Interviewer: The target is a response regulatory domain-containing protein from Nitrospirota: MERYNILMVDDEPNVISSLKRIFMDEPYDIYEANSASEGLEMFKNHPIHVVISDERMPEVSGSEFLAMVRDKYPRTIRILLTGYASIEAAMKAINKGEIFRFFTKPWDETEIREAVRAAIVRYNIDSN

The starting design is a 67-residue minibinder: MKEELEEIFELLEEIAKKVKDDEKAQKKLVFYLNFQIEFYNFPEKRTKKKLRKMIRRLKRFLKKISQ

The two are predicted to dock like this:
Amino acid sequence: MERYNILMVDDEPNVISSLKRIFMDEPYDIYEANSASEGLEMFKNHPIHVVISDERMPEVSGSEFLAMVRDKYPRTIRILLTGYASIEAAMKAINKGEIFRFFTKPWDETEIREAVRAAIVRYNIDSN
Amino acid sequence: MKEELEEIFELLEEIAKKVKDDEKAQKKLVFYLNFQIEFYNFPEKRTKKKLRKMIRRLKRFLKKISQ
């Protein structure tokens, strides 16, 4: 069974813990980062297939981080988590196709699980 | 199709400003934002017919929340 590497980037450890529980029965290896810079270091050390990033982080926002990922690691599928208060600020990145999908907090667990499965399908298609 | 994509973006921005305190409306906005992301990520799925259908839906949504 092929396993896939998922990176979760959020400066709140409880959010990462909640996300990890969603995927505990999936064939995923979960990597964690608490900042954009830590997240970029994970890309150097691991072949990340899907990244899930929170929008609101100190210094470098999730949308700025995911734009860096798009430029440097274009095969990685990008997903954004955001609070409703951050939607308007993130609208340009959301609306320009720089991300595969986004979710608001709190999220629907079934929708996120299905979205990551779809992201992996997309990753495999693009890798052909 | 550039004109249709720009109109959709403008409608989504206007809607985003109007629904800040309405959870149900914000969920509907999120649905349309994800739909718009699909058009940018998959250019082969962009047809004028599909984009114009989305414009009509967004205009109806904006009209409803502006009452």
């Amino acid at each position: 069974m092929e396993r896939y590497n998922i990176l979760m980037v959020d400066d709140e450890p409880n959010v990462i813990s909640s996300l990890k529980r969603i995927f505990m029965d999936e064939p995923y290896d979960i990597y964690e980062a608490n900042s954009a810079s830590e997240g970029l270091e994970m890309f150097k050390n691991h072949p990340i297939h899907v990244v899930i990033s929170d929008e609101r982080m100190p210094e470098v926002s999730g949308s700025e981080f995911l734009a860096m990922v798009r430029d440097k690691y274009p095969r990685t599928i990008r997903i954004l988590l955001t609070g409703y208060a951050s939607i308007e600020a993130a609208m340009k990145a959301i609306n320009k196709g720089e991300i595969f999908r986004f979710f608001t907090k709190p999220w629907d667990e079934t929708e996120i699980r299905e979205a990551v499965r779809a992201a992996i399908v997309r990753y495999n298609i693009d890798s052909n | 199709m550039k004109e249709e994509l720009e109109e959709i973006f403008e409608l989504l921005e206007e809607i985003a400003k109007k629904v800040k305190d309405d959870e149900k409306a914000q969920k509907k906005l999120v649905f349309y934002l994800n739909f718009q992301i699909e058009f940018y990520n998959f250019p082969e799925k962009r047809t004028k017919k599909k984009l114009r259908k989305m414009i009509r839906r967004l205009k109806r949504f904006l009209k409803k929340i502006s009452q």

Where do they meet?

Designer: The binder's second helix lays Val30, Leu33 and Ile37 across a hydrophobic patch formed by the target's Met91, Ile94, Ile99, Phe100 and Phe102. The target's Tyr84 and Arg122 flank it. All structures here are computed, and each effect comes from comparing predicted interfaces, with nothing measured.

Interviewer: Rate these binder replacements for affinity: leucine 12 to lysine, glutamate 13 to leucine and isoleucine 37 to glutamate.

Designer: Strongly negative, by prediction. No reliable pose emerges. The first two positions only graze the target, but Ile37 sits amid its hydrophobic patch, where burying a charge is probably costly.

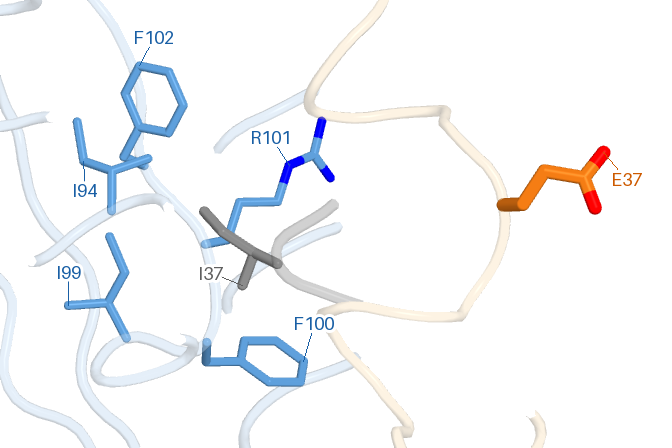
Isoleucine 37 to glutamate, overlaid on the earlier pose near the target's Ile94 and Phe102, with the old side chain gray, the new orange and target residues blue. Throughout, dashed lines are the polar contacts of just the one model drawn; some don't hold up in repeat predictions, and the text doesn't count them.

Interviewer: How do phenylalanine 9 to tyrosine, glutamine 36 to tyrosine and isoleucine 37 to leucine alter the interaction?

Designer: They leave the predicted interaction about the same. Tyr9, in the first helix, hydrogen-bonds to the target's Met91 backbone, Tyr36 reaches its Ile94, and Leu37 trades its Phe100 for Arg101. The added contacts bring no clear gain, so the start remains the working design.

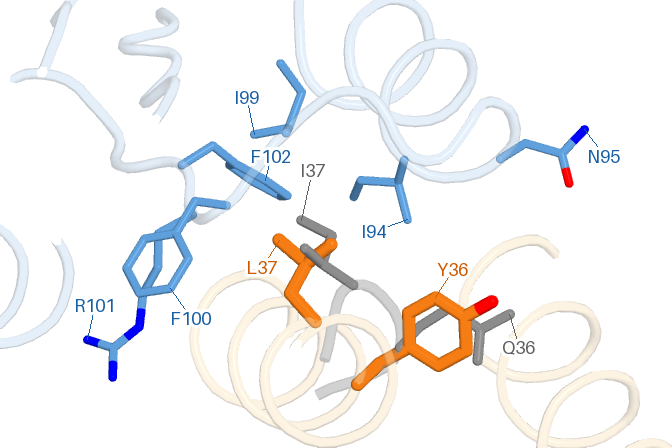
Isoleucine 37 to leucine and glutamine 36 to tyrosine, near the target's Ile94 and Arg101.

Interviewer: How's binding affected by phenylalanine 9 to tyrosine, leucine 12 to isoleucine and isoleucine 37 to phenylalanine?

Designer: Very negatively, in the model, with no dependable pose. Tyr9 is tolerated in the previous variant, so suspicion falls on the other two. A ring at 37 may be too bulky for the patch.

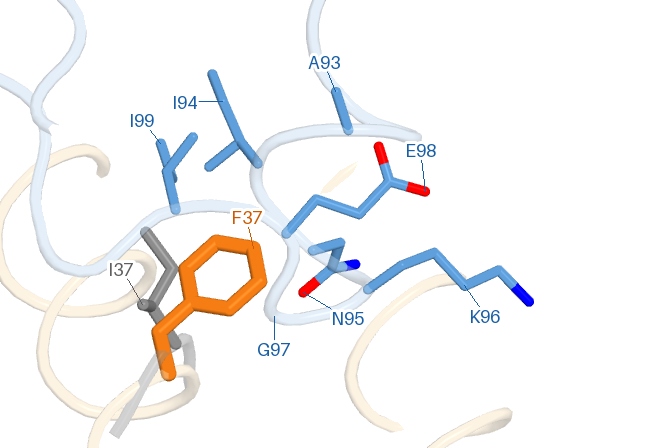
Isoleucine 37 to phenylalanine, overlaid on the earlier pose near the target's Ile94 and Ile99.

Interviewer: Rate phenylalanine 9 to tyrosine, leucine 33 to isoleucine and methionine 54 to threonine.

Designer: Null, most likely, in predicted affinity. Ile33 keeps leucine's partners, the target's Met91, Ile94 and Phe102, as suits a similar hydrophobic side chain. Tyr9 adds packing against the target's Met91, and position 54, in the third helix, makes no lasting contact. None is kept.

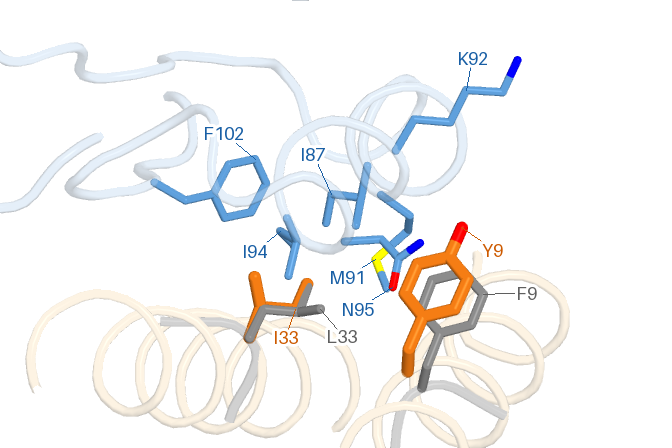
Leucine 33 to isoleucine and phenylalanine 9 to tyrosine, beside the target's Met91 and Ile94.

Interviewer: What do glutamate 13 to glutamine, leucine 29 to alanine and asparagine 41 to proline do to the interaction?

Designer: It is greatly diminished, by prediction, and the pose becomes uncertain. Asn41 rests on the target's Phe100, while the other two make only glancing contact. Proline, lacking a backbone NH, could distort the end of the second helix.

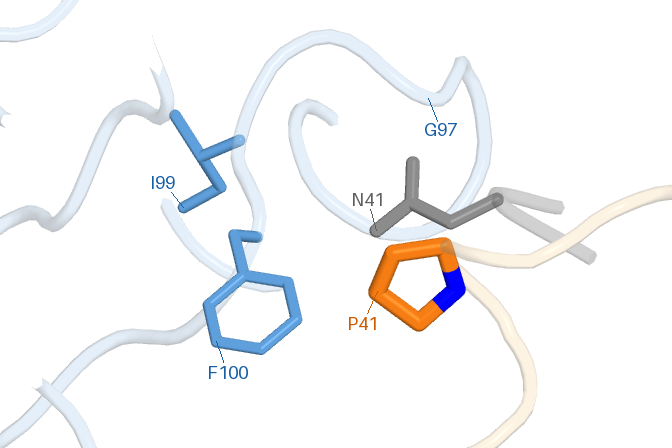
Asparagine 41 to proline, near the target's Ile99 and Phe100.

Interviewer: How's binding affected by lysine 27 to tryptophan, leucine 33 to glutamate, glutamine 36 to asparagine and tyrosine 40 to alanine?

Designer: Very negatively, the model suggests, and it cannot place the binder reliably. Glu33 would put a charge against the target's Met91, Ile94 and Phe102, while Ala40 removes the ring lying on its Asn95. Either could contribute.

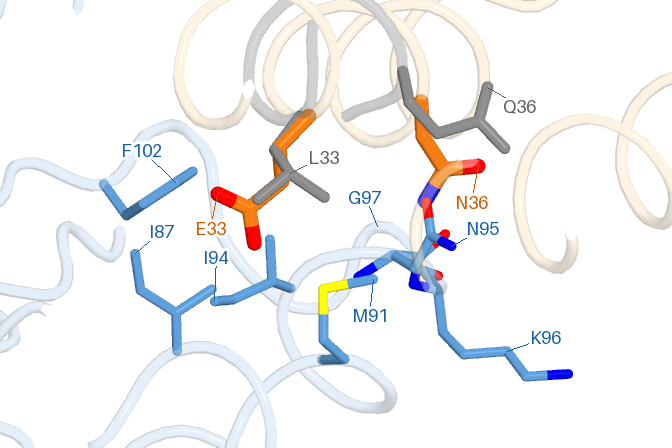
Leucine 33 to glutamate and glutamine 36 to asparagine, overlaid on the earlier pose near the target's Met91, Ile94 and Asn95.

Interviewer: Rate alanine 25 to lysine, glutamine 36 to tyrosine, isoleucine 37 to leucine and phenylalanine 42 to tyrosine.

Designer: Positive for predicted affinity, making this the working design. Where Gln36 only brushed the target, Tyr36 packs against its Ile94 and hydrogen-bonds to Asn95 and the Lys96 backbone. Leu37 shifts toward the target's Gly97 and Arg101. Lys25 makes no stable contact, and Tyr42 touches less than phenylalanine did. The same replacements at 36 and 37 appeared in a neutral variant, so the credit belongs to the combination.

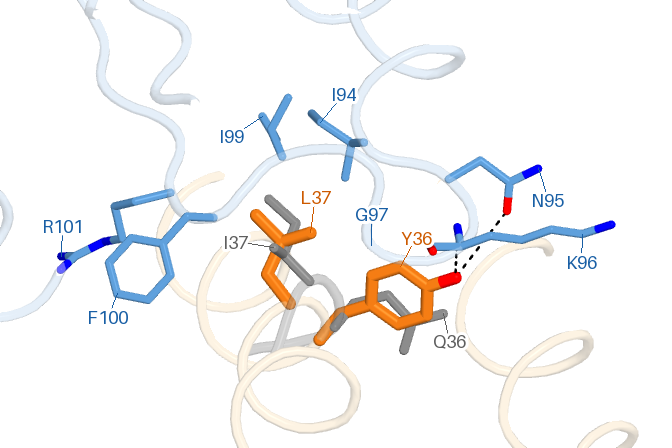
Isoleucine 37 to leucine and glutamine 36 to tyrosine, along the target's Ile94, Asn95, Lys96 and Gly97.

Interviewer: How do leucine 12 to glutamine, lysine 27 to tryptophan and asparagine 41 to leucine alter the interaction?

Designer: The modelled interaction is sharply diminished, with no trustworthy pose. Asn41 now hydrogen-bonds to the target's Phe100 backbone, which leucine's side chain cannot do. Trp27 might also crowd the target's Tyr84.

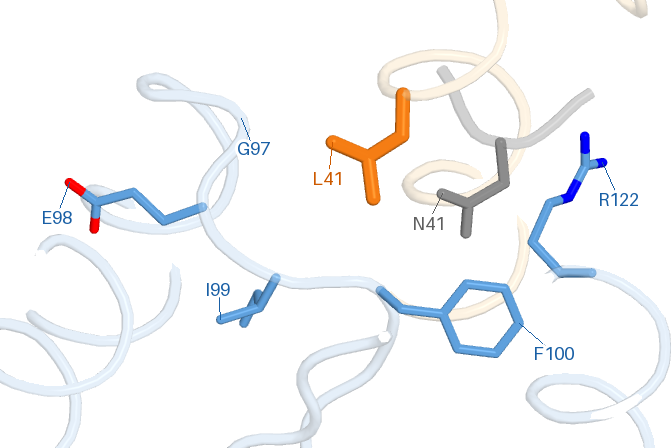
Asparagine 41 to leucine, near the target's Phe100 and Arg122.

Interviewer: How's binding affected by lysine 17 to valine, lysine 20 to leucine, glutamine 26 to glutamate and tyrosine 40 to alanine?

Designer: Very negatively, by prediction. Both lysines lose their faint contact with the target's Glu88, and Glu26 lacks glutamine's hydrogen bond to its Tyr84 backbone. Ala40 no longer covers the target's Lys96 and Gly97, plausibly loosening the hold on that loop.

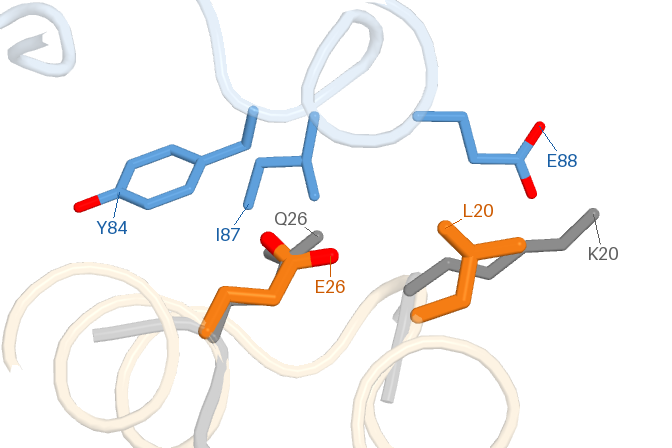
Glutamine 26 to glutamate and lysine 20 to leucine, near the target's Tyr84 and Glu88.

Interviewer: Rate phenylalanine 9 to tyrosine, glutamine 26 to serine and asparagine 41 to tryptophan.

Designer: Positive, the model indicates, and all three enter the working design. Trp41 extends beyond the target's Phe100 to pack on Ile77, Ile99 and Arg122, hydrogen-bonding to the Gly97 and Ile99 backbones. Its broad ring with an NH donor seems well suited there, though it isn't tested alone. Tyr9 bonds to the target's Met91 backbone. Ser26 gives up the bond to the target's Tyr84, so that bond appears dispensable.

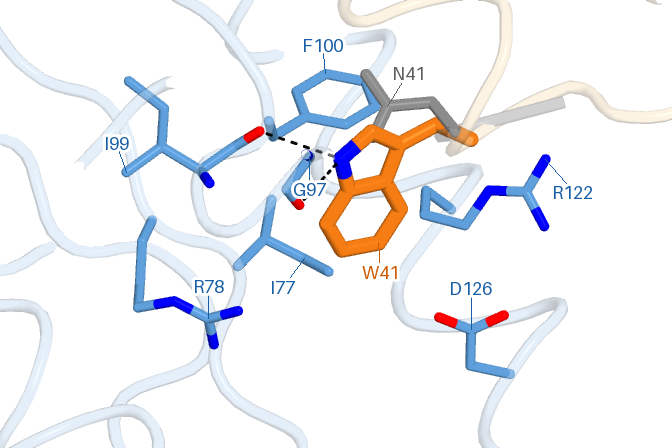
Asparagine 41 to tryptophan, among the target's Ile77, Ile99, Phe100 and Arg122.

Interviewer: What do glutamate 23 to glutamine, leucine 37 to histidine and tyrosine 40 to tryptophan do to the interaction?

Designer: It is predicted to be much diminished. Gln23 gains a hydrogen bond to the target's Tyr84, and Trp40 keeps tyrosine's partners. But His37 leaves the target's Ile94, Gly97, Ile99 and Arg101 for Phe102 alone. A polar ring probably fits this patch poorly.

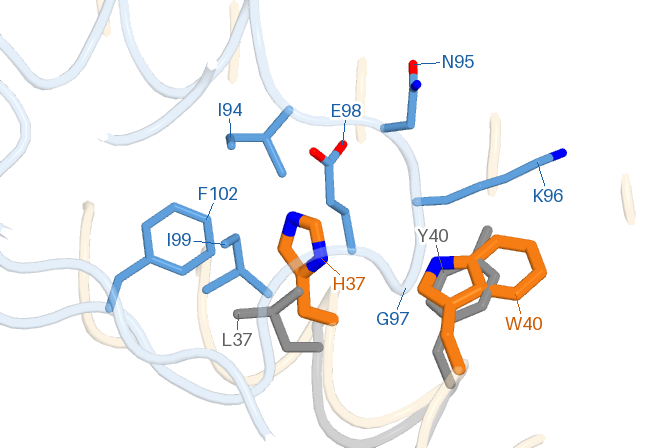
Leucine 37 to histidine and tyrosine 40 to tryptophan, near the target's Lys96, Gly97 and Phe102.

Interviewer: How's binding affected by leucine 12 to phenylalanine, alanine 16 to leucine, tyrosine 36 to arginine and leucine 37 to valine?

Designer: Very negatively, as computed, leaving no credible pose. Ala16 lies against the target's Glu88 and Met91, perhaps with no room for leucine. The replacements at 36 and 37 also remove a ring and shorten a side chain that both cover the target's Ile94.

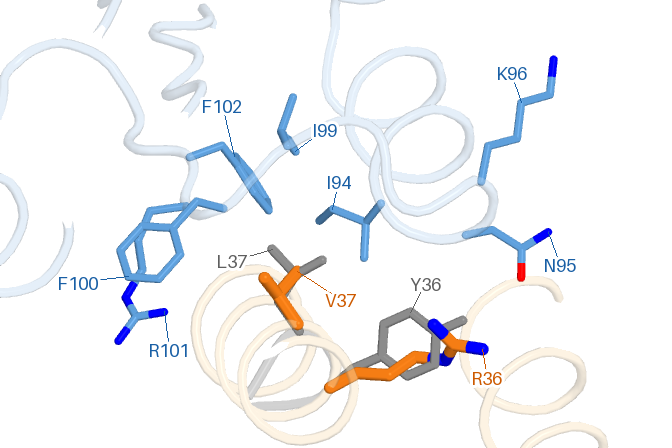
Leucine 37 to valine and tyrosine 36 to arginine, near the target's Ile94 and Lys96.

Interviewer: Rate tyrosine 9 to phenylalanine, glutamate 23 to lysine, asparagine 34 to tyrosine and leucine 37 to valine.

Designer: Negative for expected affinity. Phe9 and Tyr34 lose hydrogen bonds to the target's backbone, at Met91 and Phe102 respectively, and Lys23 leaves its Tyr84. Val37 reaches only the target's Phe102, suggesting it is too short to do leucine's job.

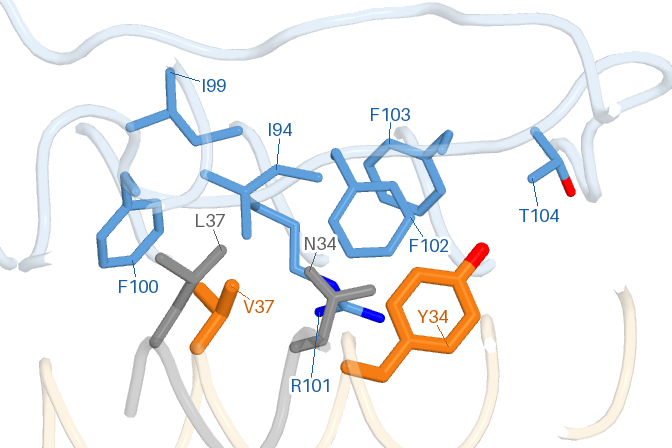
Leucine 37 to valine and asparagine 34 to tyrosine, near the target's Ile99 and Phe102.

Interviewer: How do tyrosine 9 to alanine, glutamate 23 to lysine, leucine 29 to phenylalanine and valine 30 to isoleucine alter the interaction?

Designer: It is greatly diminished in the prediction. Phe29 and Ile30 gain contact with the target's Met91 and Thr104 respectively, and Lys23 stays on its Tyr84. However, Ala9 loses the target's Met91 and Asn95, and the binder's Tyr36 slips off its Ile94. The added bulk may unsettle the fit.

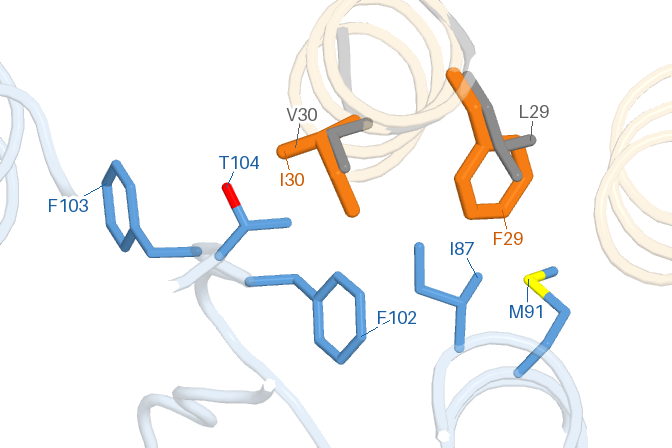
Valine 30 to isoleucine and leucine 29 to phenylalanine, beside the target's Ile87, Met91 and Phe102.

Interviewer: How's binding affected by serine 26 to aspartate, lysine 27 to methionine and leucine 37 to phenylalanine?

Designer: Very negatively, by prediction. Asp26 still meets the target's Tyr84, but Met27 hardly does. Phe37 keeps the target's Ile94 and Ile99 while losing Gly97 and Arg101, and the binder's Leu33 comes away from that isoleucine at 94, as if the ring props the helix away.

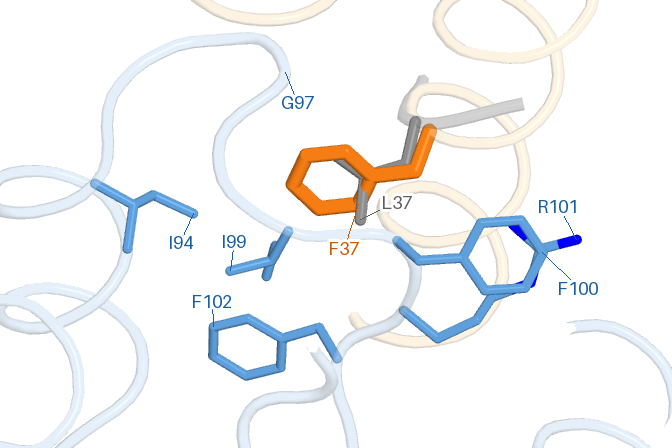
Leucine 37 to phenylalanine, against the target's Ile94 and Ile99.

Interviewer: Rate glutamate 13 to leucine, leucine 33 to isoleucine and glutamate 38 to aspartate.

Designer: Positive, the prediction says, and this becomes the working design. Leu13 packs on the target's Met91, which glutamate only skimmed, while Ile33 releases that methionine and holds its Ile94 and Phe102. Asp38 forms a salt bridge with the target's Arg101 that the longer glutamate did not. Their shares can't be separated.

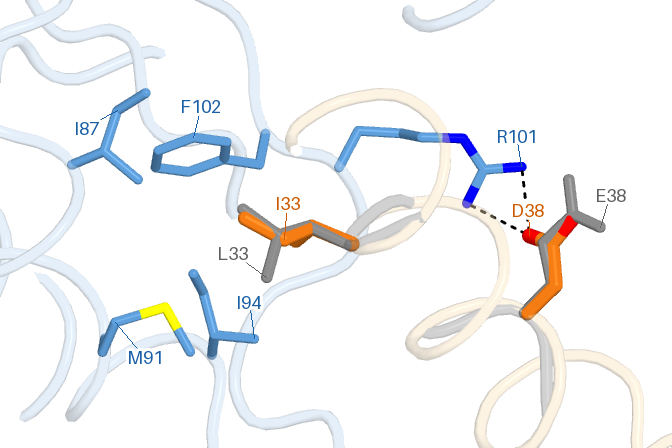
Leucine 33 to isoleucine and glutamate 38 to aspartate, near the target's Ile94, Arg101 and Phe102.

Interviewer: What do lysine 25 to aspartate, tyrosine 40 to glutamine and tryptophan 41 to tyrosine do to the interaction?

Designer: The computed interaction is much diminished. Asp25 stays clear of the target. Gln40 swaps packing on the target's Lys96 and Gly97 for a hydrogen bond to Asn95. Tyr41 bonds to the target's Glu98 backbone but loses Ile77, Gly97 and Ile99. The new bonds apparently don't repay the lost ring surface.

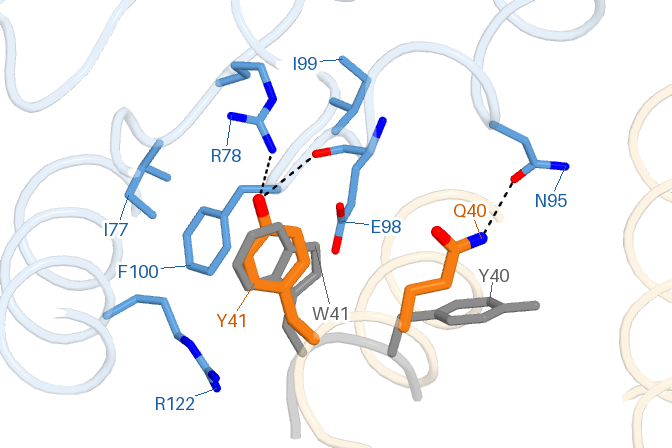
Tryptophan 41 to tyrosine and tyrosine 40 to glutamine, near the target's Asn95, Glu98 and Phe100.

Interviewer: How's binding affected by leucine 13 to glycine, aspartate 21 to asparagine and arginine 60 to lysine?

Designer: It isn't, really, in the model, so the working design stands. Loop position 21 skims the target's Tyr84 and Ala85 either way, and 60 makes no lasting contact. Gly13 gives up most of the contact with the target's Met91, suggesting that leucine's packing there matters little.

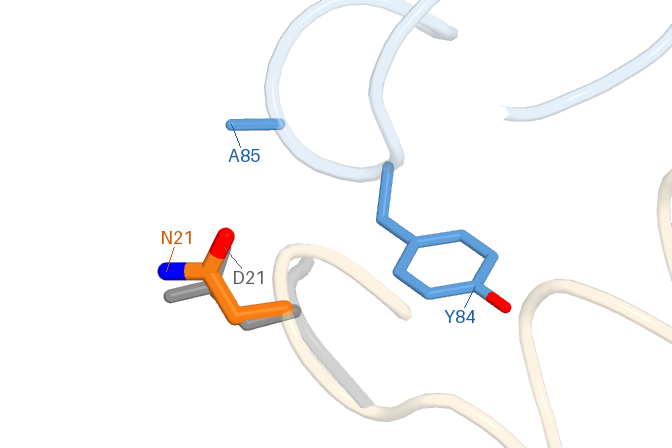
Aspartate 21 to asparagine, beside the target's Tyr84 and Ala85.

Interviewer: Which design is best overall?

Designer: The one completed by Leu13, Ile33 and Asp38. It is predicted to bind far better than the start, with a confidently modelled interface: MKEELEEIYELLLEIAKKVKDDEKKSKKLVFYINFYLDFYWYPEKRTKKKLRKMIRRLKRFLKKISQ

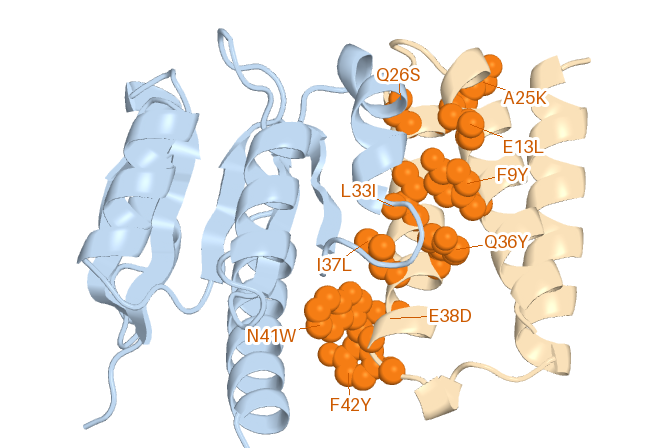
The final complex, with the target pale blue, the binder pale orange and side chains that differ from the start as orange spheres.

Interviewer: What does this target want from a binder?

Designer: The predictions favor leucine or isoleucine at binder positions 33 and 37, over the target's Ile94, Ile99 and Phe102. They favor tyrosines at 9, 36 and 40 along the target's Met91 to Gly97, and tryptophan at 41 reaching its Ile77. Polar partners complete the fit: Asn34 for the target's Phe102 backbone and Asp38 for its Arg101.

They disfavor charge at 33 or 37, rings or valine at 37, proline at 41, and trimming the aromatics at 9 and 40 to alanine. Since every variant combines several replacements, these preferences remain inferences.